# Mutations in a minibinder against ribosomal silencing factor RsfS

The binder covered a stretch of β-sheet on ribosomal silencing factor RsfS from Candidatus Marinimicrobia, along with neighbouring loops and helical residues. This surface mixed aromatic and aliphatic side chains with acidic ones. All structures and changes in binding described here were computed, not measured.

Target sequence: MFEKIEIPKPTLEESLELATHIGQLALEKKAEDVRVLNVHNLTSITDVFVICSASSDVQVKAIADHILDEMSPYERPWHKEGYESREWILLDYVNVVVHIFHDSARKYYNLERLWADAEVIVLEDTDGPEDGLPESEKPLFDE

Starting binder, 84 residues: MEILSEERKEEIRRELLKMLGDVKKPDKDGIEVAEEIYKLAVKLFDSEELEKAGRRFVLGLQTGIPEIIEEYKKEFREALKKVQ

In silico complex, binder last:
């Protein structure tokens, strides 16, 4: 076997759509400074990082649990890390990797400095439906 | 896979283990080396356990958290030693 062609790899657009959805789930639990980093051309490990923070370890876990619960009808992470420490939780959806930091750990370790060349999308909290990302959020719930 | 002799695979395993031992800093160069080790290990050994351990290490290294880095490095090293 020279190559493996059984399952098509998600496109970058699909990875960015998933990352944006996950970022919105994080905002629902009041995650701070939610960023989507396009690293598709910078690393082979994933297409996109979703990075966010929270001011307490309880909130870090609450954000992670919310993402897991809402994503469970669609997909499960390949693995997850860091629940015991609560300074950092990682959810690995393969083409999208989610980092949830306690805000002190985010500032101290400064993960974004490694990816300074990445295209960054900063997600903002909204009070309701917006025209910014309508197609990715709507069809899953309509009849 | 059937193209590489077992002797050649063992030489590469030893080289990967040496390179892994040298990855110490969570900086851009260290991340790049860790990714190269990961890609070669997964391609060479075709093991899900090794792939998970390597991926955990590369992702954990990026956090800069020392005890995560050391724990995951140890796990990746042991998986690489054991894989057929």
């Amino acid at each position: 076997m020279f190559e493996k062609i059984e399952i098509p790899k998600p496109t970058l657009e699909e990875s960015l759509e998933l990352a944006t959805h996950i970022g919105q789930l994080a905002l629902e639990k009041k995650a701070e400074d939610v960023r989507v980093l396009n690293v598709h051309n910078l690393t082979s490990i994933t297409d996109v990082f979703v990075i966010c923070s929270a001011s307490s370890d309880v909130q870090v876990k609450a954000i992670a649990d919310h993402i897991l619960d809402e994503m469970s009808p669609y997909e499960r992470p390949w693995h997850k890390e860091g629940y015991e420490s609560r300074e950092w939780i990682l959810l690995d959806y393969v083409n999208v990797v989610v980092h949830i930091f306690h805000d002190s750990a985010r500032k101290y370790y400064n993960l974004e400095r490694l990816w300074a060349d990445a295209e960054v999308i900063v997600l903002e909290d909204t009070d309701g439906p917006e025209d910014g990302l309508p197609e990715s959020e709507k069809p899953l719930f309509d009849e | 896979m059937e193209i590489l002799s077992e002797e050649r695979k063992e030489e590469i395993r030893r080289e990967l283990l040496k390179m892994l031992g040298d990855v110490k800093k969570p900086d851009k160069d260290g991340i790049e080396v860790a990714e190269e080790i990961y890609k070669l290990a997964v391609k060479l050994f075709d093991s899900e356990e090794l792939e998970k351990a390597g991926r955990r290490f590369v992702l954990g290294l990026q956090t800069g958290i020392p005890e995560i880095i050391e724990e995951y490095k140890k796990e990746f090293r042991e998986a690489l030693k054991k894989v057929q």

The binder's helix 3 lay across the sheet, helix 2 met the target loop around T43 and I45, and helix 4 reached target W88 and Y109. Each candidate was made from, and compared with, the best design so far, called the reference. Mutations always refer to the binder.

1. The first candidate carried E51H and R55S, and its predicted affinity fell far below that of the starting design. In helix 3, E51 had rested on target W78, while R55 had formed a salt bridge with target D92 and hydrogen bonds to the target backbone at I45 and V94. The candidate could not be placed reliably, so its contacts were unknown.

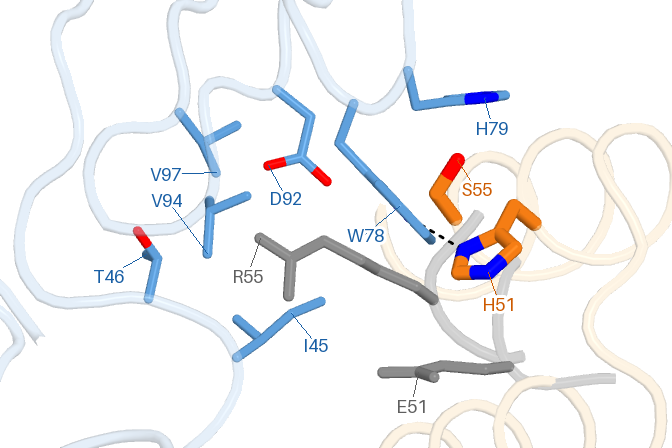
R55S and E51H near target I45, W78, D92 and V94, with old side chains in gray, new ones in orange and target residues in blue. These views use one predicted model apiece and draw its polar contacts as dashes; only those that persist from model to model count as bonds in the text.

2. Built into the reference, E35T and R55I greatly loosened modelled binding. E35 in helix 2 had hydrogen-bonded to target T43. No dependable binding geometry emerged, but isoleucine cannot supply arginine's charge or side-chain hydrogen bonds, which plausibly contributed.

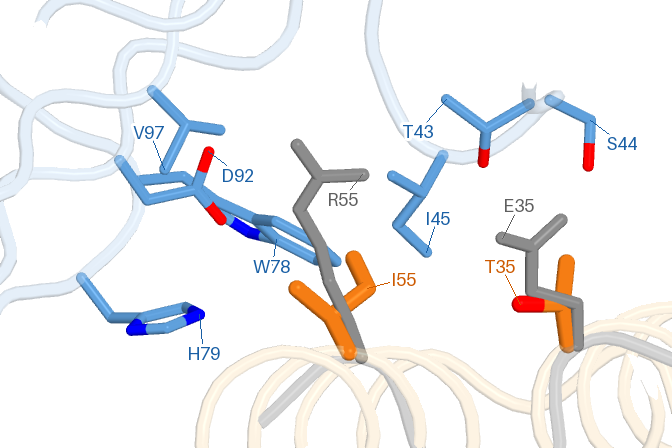
R55I and E35T, laid onto the earlier design's pose, near target T43, I45 and D92.

3. Next came I31L with R56M, which hurt predicted binding. Position 31 in helix 2 shifted from target L114 to W115. In helix 3, methionine still lay against target H79 and E81 but lacked R56's salt bridge to E81. The missing charge was a likely cause, though neither mutation was tested alone.

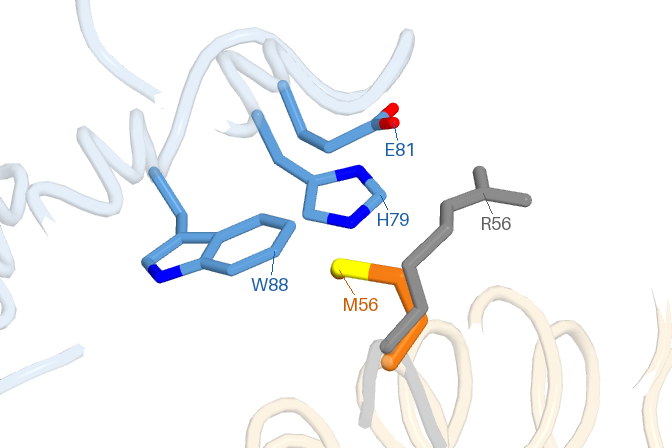
R56M beside target H79, E81 and W88.

4. According to the model, D27I with R55H probably impaired recognition severely. Binder loop position 27 lost its glancing contact with target L114. H55 packed against target I45, W78 and V94 and hydrogen-bonded to D92, but the salt bridge and backbone hydrogen bonds were gone. Histidine apparently lacked the reach and charge that this site favored.

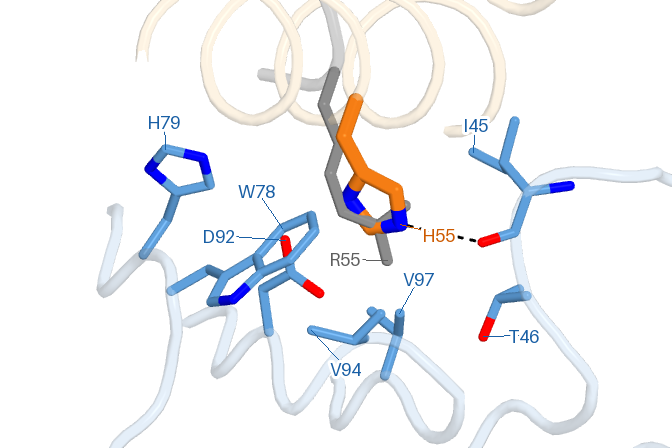
R55H among target I45, W78, D92 and V94.

5. Under G64S, the computed interface became weaker. This position, in the loop after helix 3, exchanged a faint contact with target Y109 for one with L114. The contacts did not explain the decline; the turn may have needed backbone angles that glycine adopts most easily.

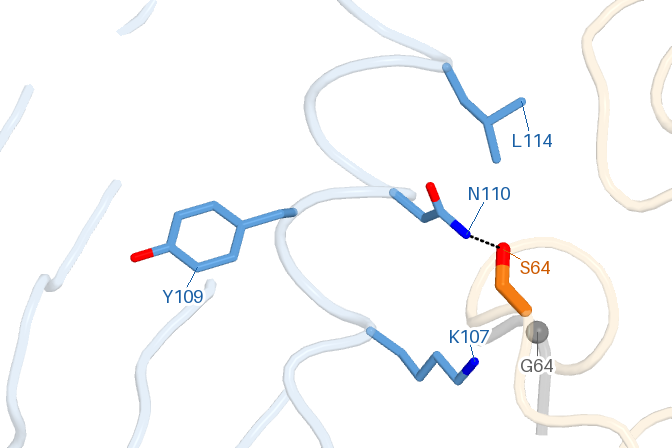
G64S near target Y109, N110 and L114.

6. This candidate combined I31M and R55T, and its expected affinity dropped sharply. Binder I31 had leaned on target L114, but the mutated complex was too uncertain to interpret. Threonine was probably too short to replace R55's links to target D92 and the nearby backbone.

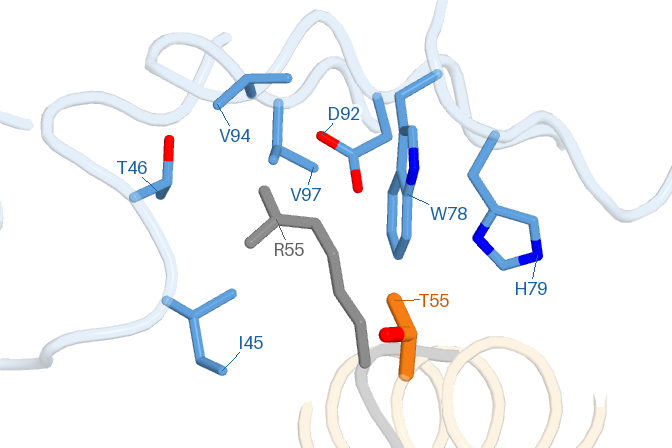
R55T with target I45, W78, D92 and V94.

7. Introduced into the reference, I68L roughly preserved predicted binding. Both side chains packed against target W88 from helix 4, suggesting that either aliphatic shape served. New contacts from binder Q62 to target T43 and binder T63 to target H99 brought no clear benefit, and the starting design remained the reference.

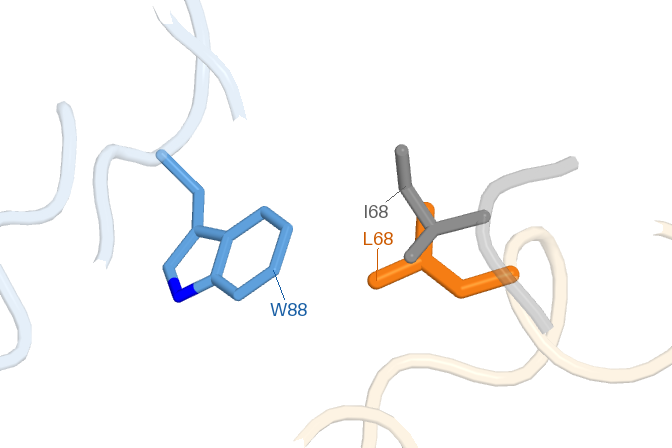
I68L beside target W88.

8. The next mutation, G60I, helped modelled binding. Glycine in helix 3 had made no consistent target contact, whereas isoleucine reached target W88. Covering that ring, and perhaps steadying the helix, could explain the gain. Elsewhere, binder E35 gained packing against target I45, and binder K52 and Q62 gained hydrogen bonds with target H79 and T43 respectively, although R55 lost its packing against target D92. This candidate became the reference.

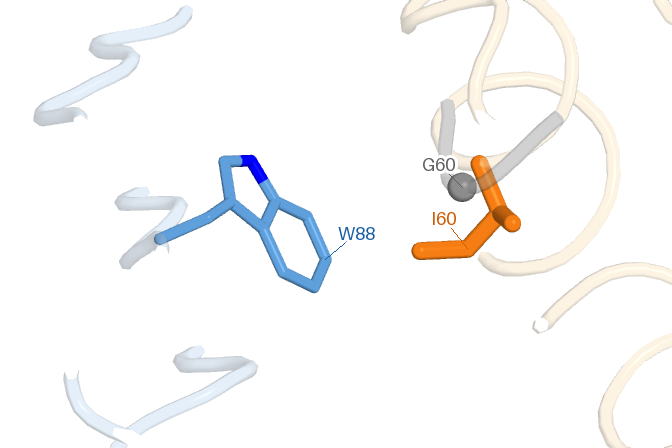
G60I beside target W88.

9. In the model, G64Y probably impaired recognition by a wide margin. The loop glycine had only grazed target Y109 and L114. Tyrosine settled against L114, while binder E35 lost its packing with target I45. Since the much smaller serine had also fared worse, a backbone preference for glycine seemed likelier than bulk alone.

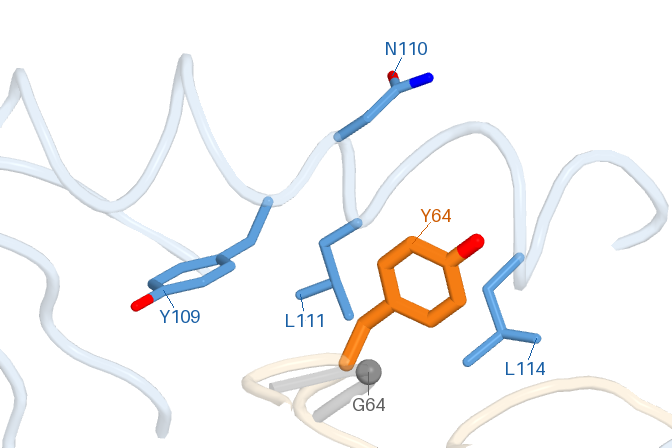
G64Y near target Y109, L111 and L114.

10. With D27Y and Q62L, the predicted interface became much weaker. Binder Y27 found no lasting contact. In helix 3, L62 kept glutamine's contacts with target F49 and W115 and added I45, but could not hydrogen-bond to T43. Binder L59 also came away from target V97. Position 62 may have needed its polar tip, although D27Y could have shared the blame.

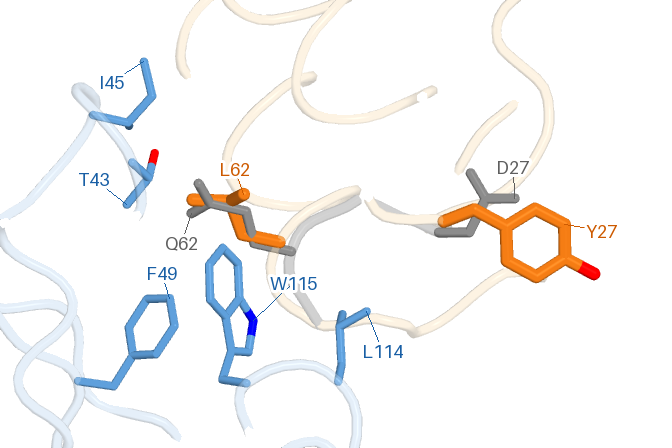
Q62L and D27Y near target T43, F49, L114 and W115.

11. The pair E35L and I60Y lowered computed affinity substantially. Binder L35 still touched target I45 but gave up glutamate's hydrogen bonds to T43 and S44. Binder Y60 lay against target E81 and L90 instead of W88, and binder Q62 lost contacts with target T43 and F49. Either the lost hydrogen bonds or the bulkier ring could have been responsible.

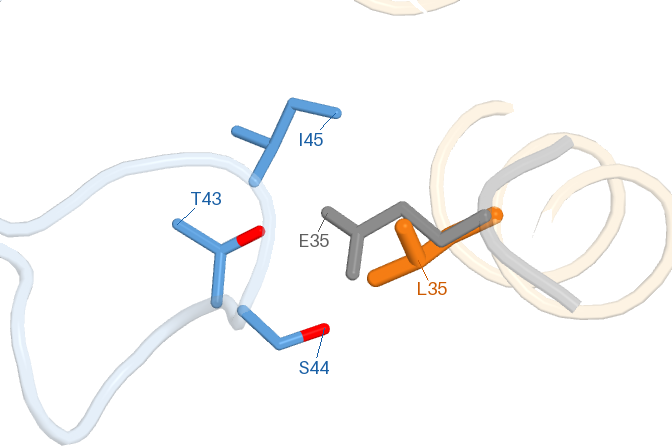
E35L beside target T43, S44 and I45.

12. Engineered into the reference, K28L and T63S tightened predicted binding. In helix 2, K28 had packed against target L114, and leucine reached W115 as well, a plausible match for this nonpolar patch. In helix 3, the smaller S63 kept threonine's contact with target W88. Their contributions could not be separated, and both joined G60I in the new reference.

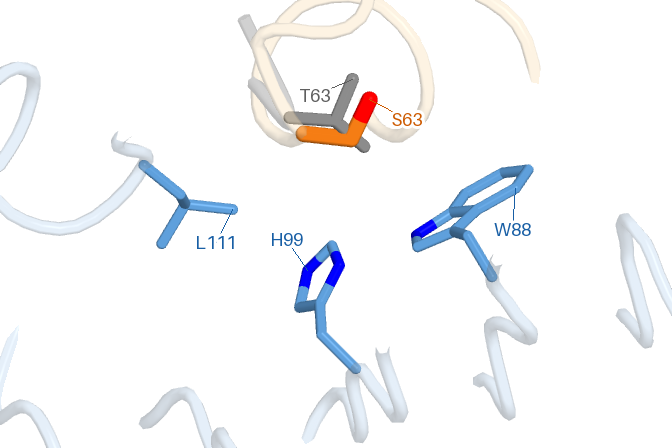
T63S near target W88, H99 and L111.

13. Then came D27W with E51L, which hurt expected binding. Binder W27 merely brushed target L114, as aspartate had, while binder L51 retained little of glutamate's contact with target W78. The added hydrophobic surface apparently found little to bury itself against.

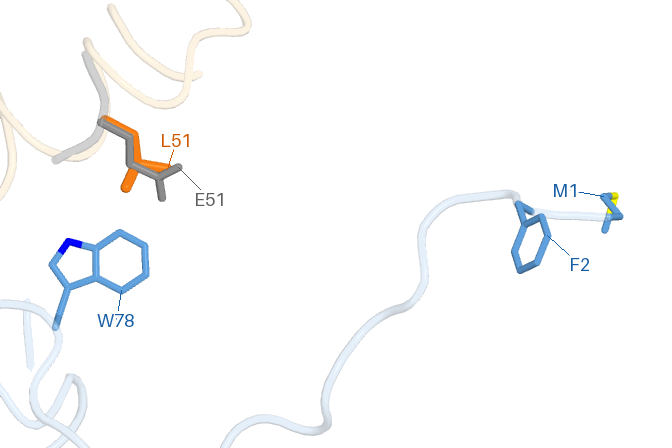
E51L near target M1, F2 and W78.

14. By the model's estimate, Y38F with K52L probably left recognition intact. F38 in helix 2 still met target I45, suggesting that the hydroxyl was dispensable. L52 in helix 3 kept contact with target W78 and packed against H79 in place of a backbone hydrogen bond, while binder R55 lost packing with target I45 and H79. The pair was not carried forward.

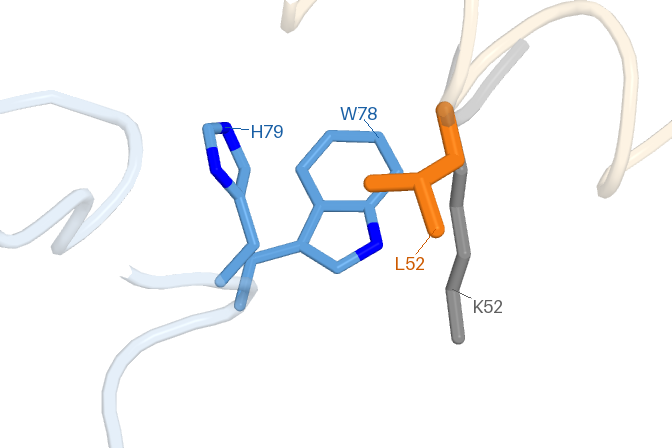
K52L beside target W78 and H79.

15. Under L44T, the modelled interface became neither clearly stronger nor weaker. Neither side chain at this helix 2 position engaged the target consistently, which probably explained the indifference. The reference stayed unchanged.

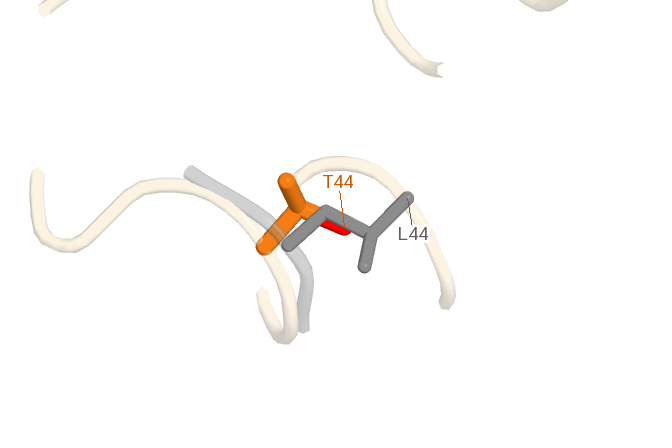
L44T, with no target residue close enough to be drawn.

16. This candidate paired R55K with V58I, and its predicted affinity was far below the reference's. In helix 3, I58 touched target I45 as valine had. K55 kept the salt bridge to target D92 but lost the hydrogen bonds to the I45 and V94 backbone and the packing against W78 and H79. Binder E51, K52 and I60 also lost contacts. Positive charge alone seemed insufficient at position 55, although the larger I58 may have contributed.

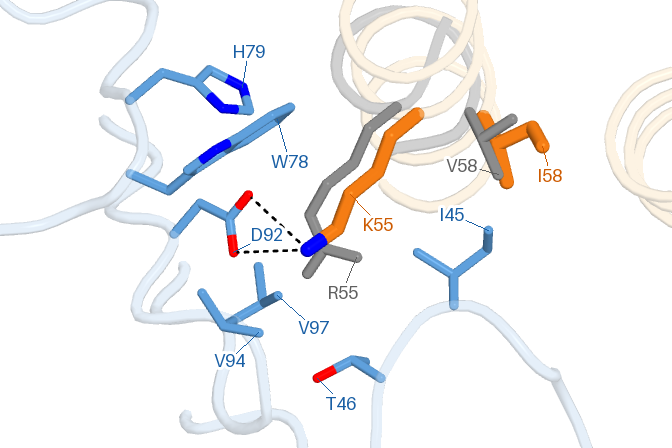
R55K and V58I among target I45, W78, H79, D92 and V94.

The best design overall was candidate 12, which carried K28L, G60I and T63S. It was predicted to bind far better than the starting design, and its interface was modelled with confidence.

Final binder: MEILSEERKEEIRRELLKMLGDVKKPDLDGIEVAEEIYKLAVKLFDSEELEKAGRRFVLILQSGIPEIIEEYKKEFREALKKVQ

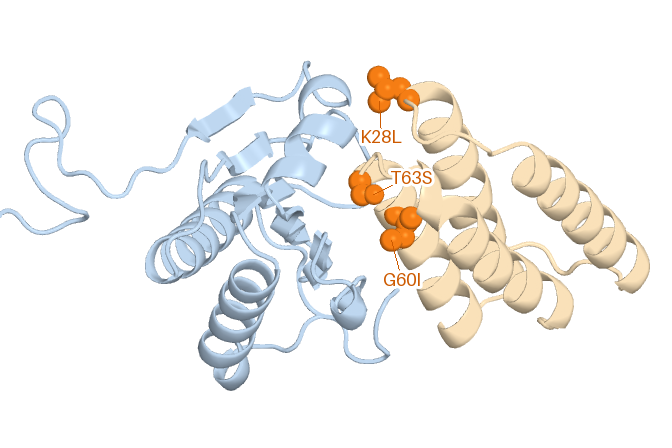
The whole final complex, with the target in pale blue, the binder in pale orange and the side chains changed by K28L, G60I and T63S as orange spheres.

The predictions favored a binder with polar anchors around a hydrophobic centre. Arginine at position 55 appeared to be the main anchor, pairing with target D92 while hydrogen-bonding to the target backbone. Every candidate that replaced it fared far worse, though each carried a second mutation. Paired changes also suggested keeping binder R56 for target E81, binder E35 for target T43 and S44, and binder Q62 for target T43.

For packing, the predictions favored isoleucine at position 60 against target W88, and leucine at 28 against target L114 and W115 in combination with serine at 63. Binder V58 and L59 supplied aliphatic contacts around target I45. Position 68 accepted isoleucine or leucine, and position 38 appeared to accept tyrosine or phenylalanine. The models argued against replacing the loop glycine at 64, and against trading the polar anchors for hydrophobic side chains. Large hydrophobic residues at position 27 gained no firm contact and appeared only in candidates predicted to bind more weakly.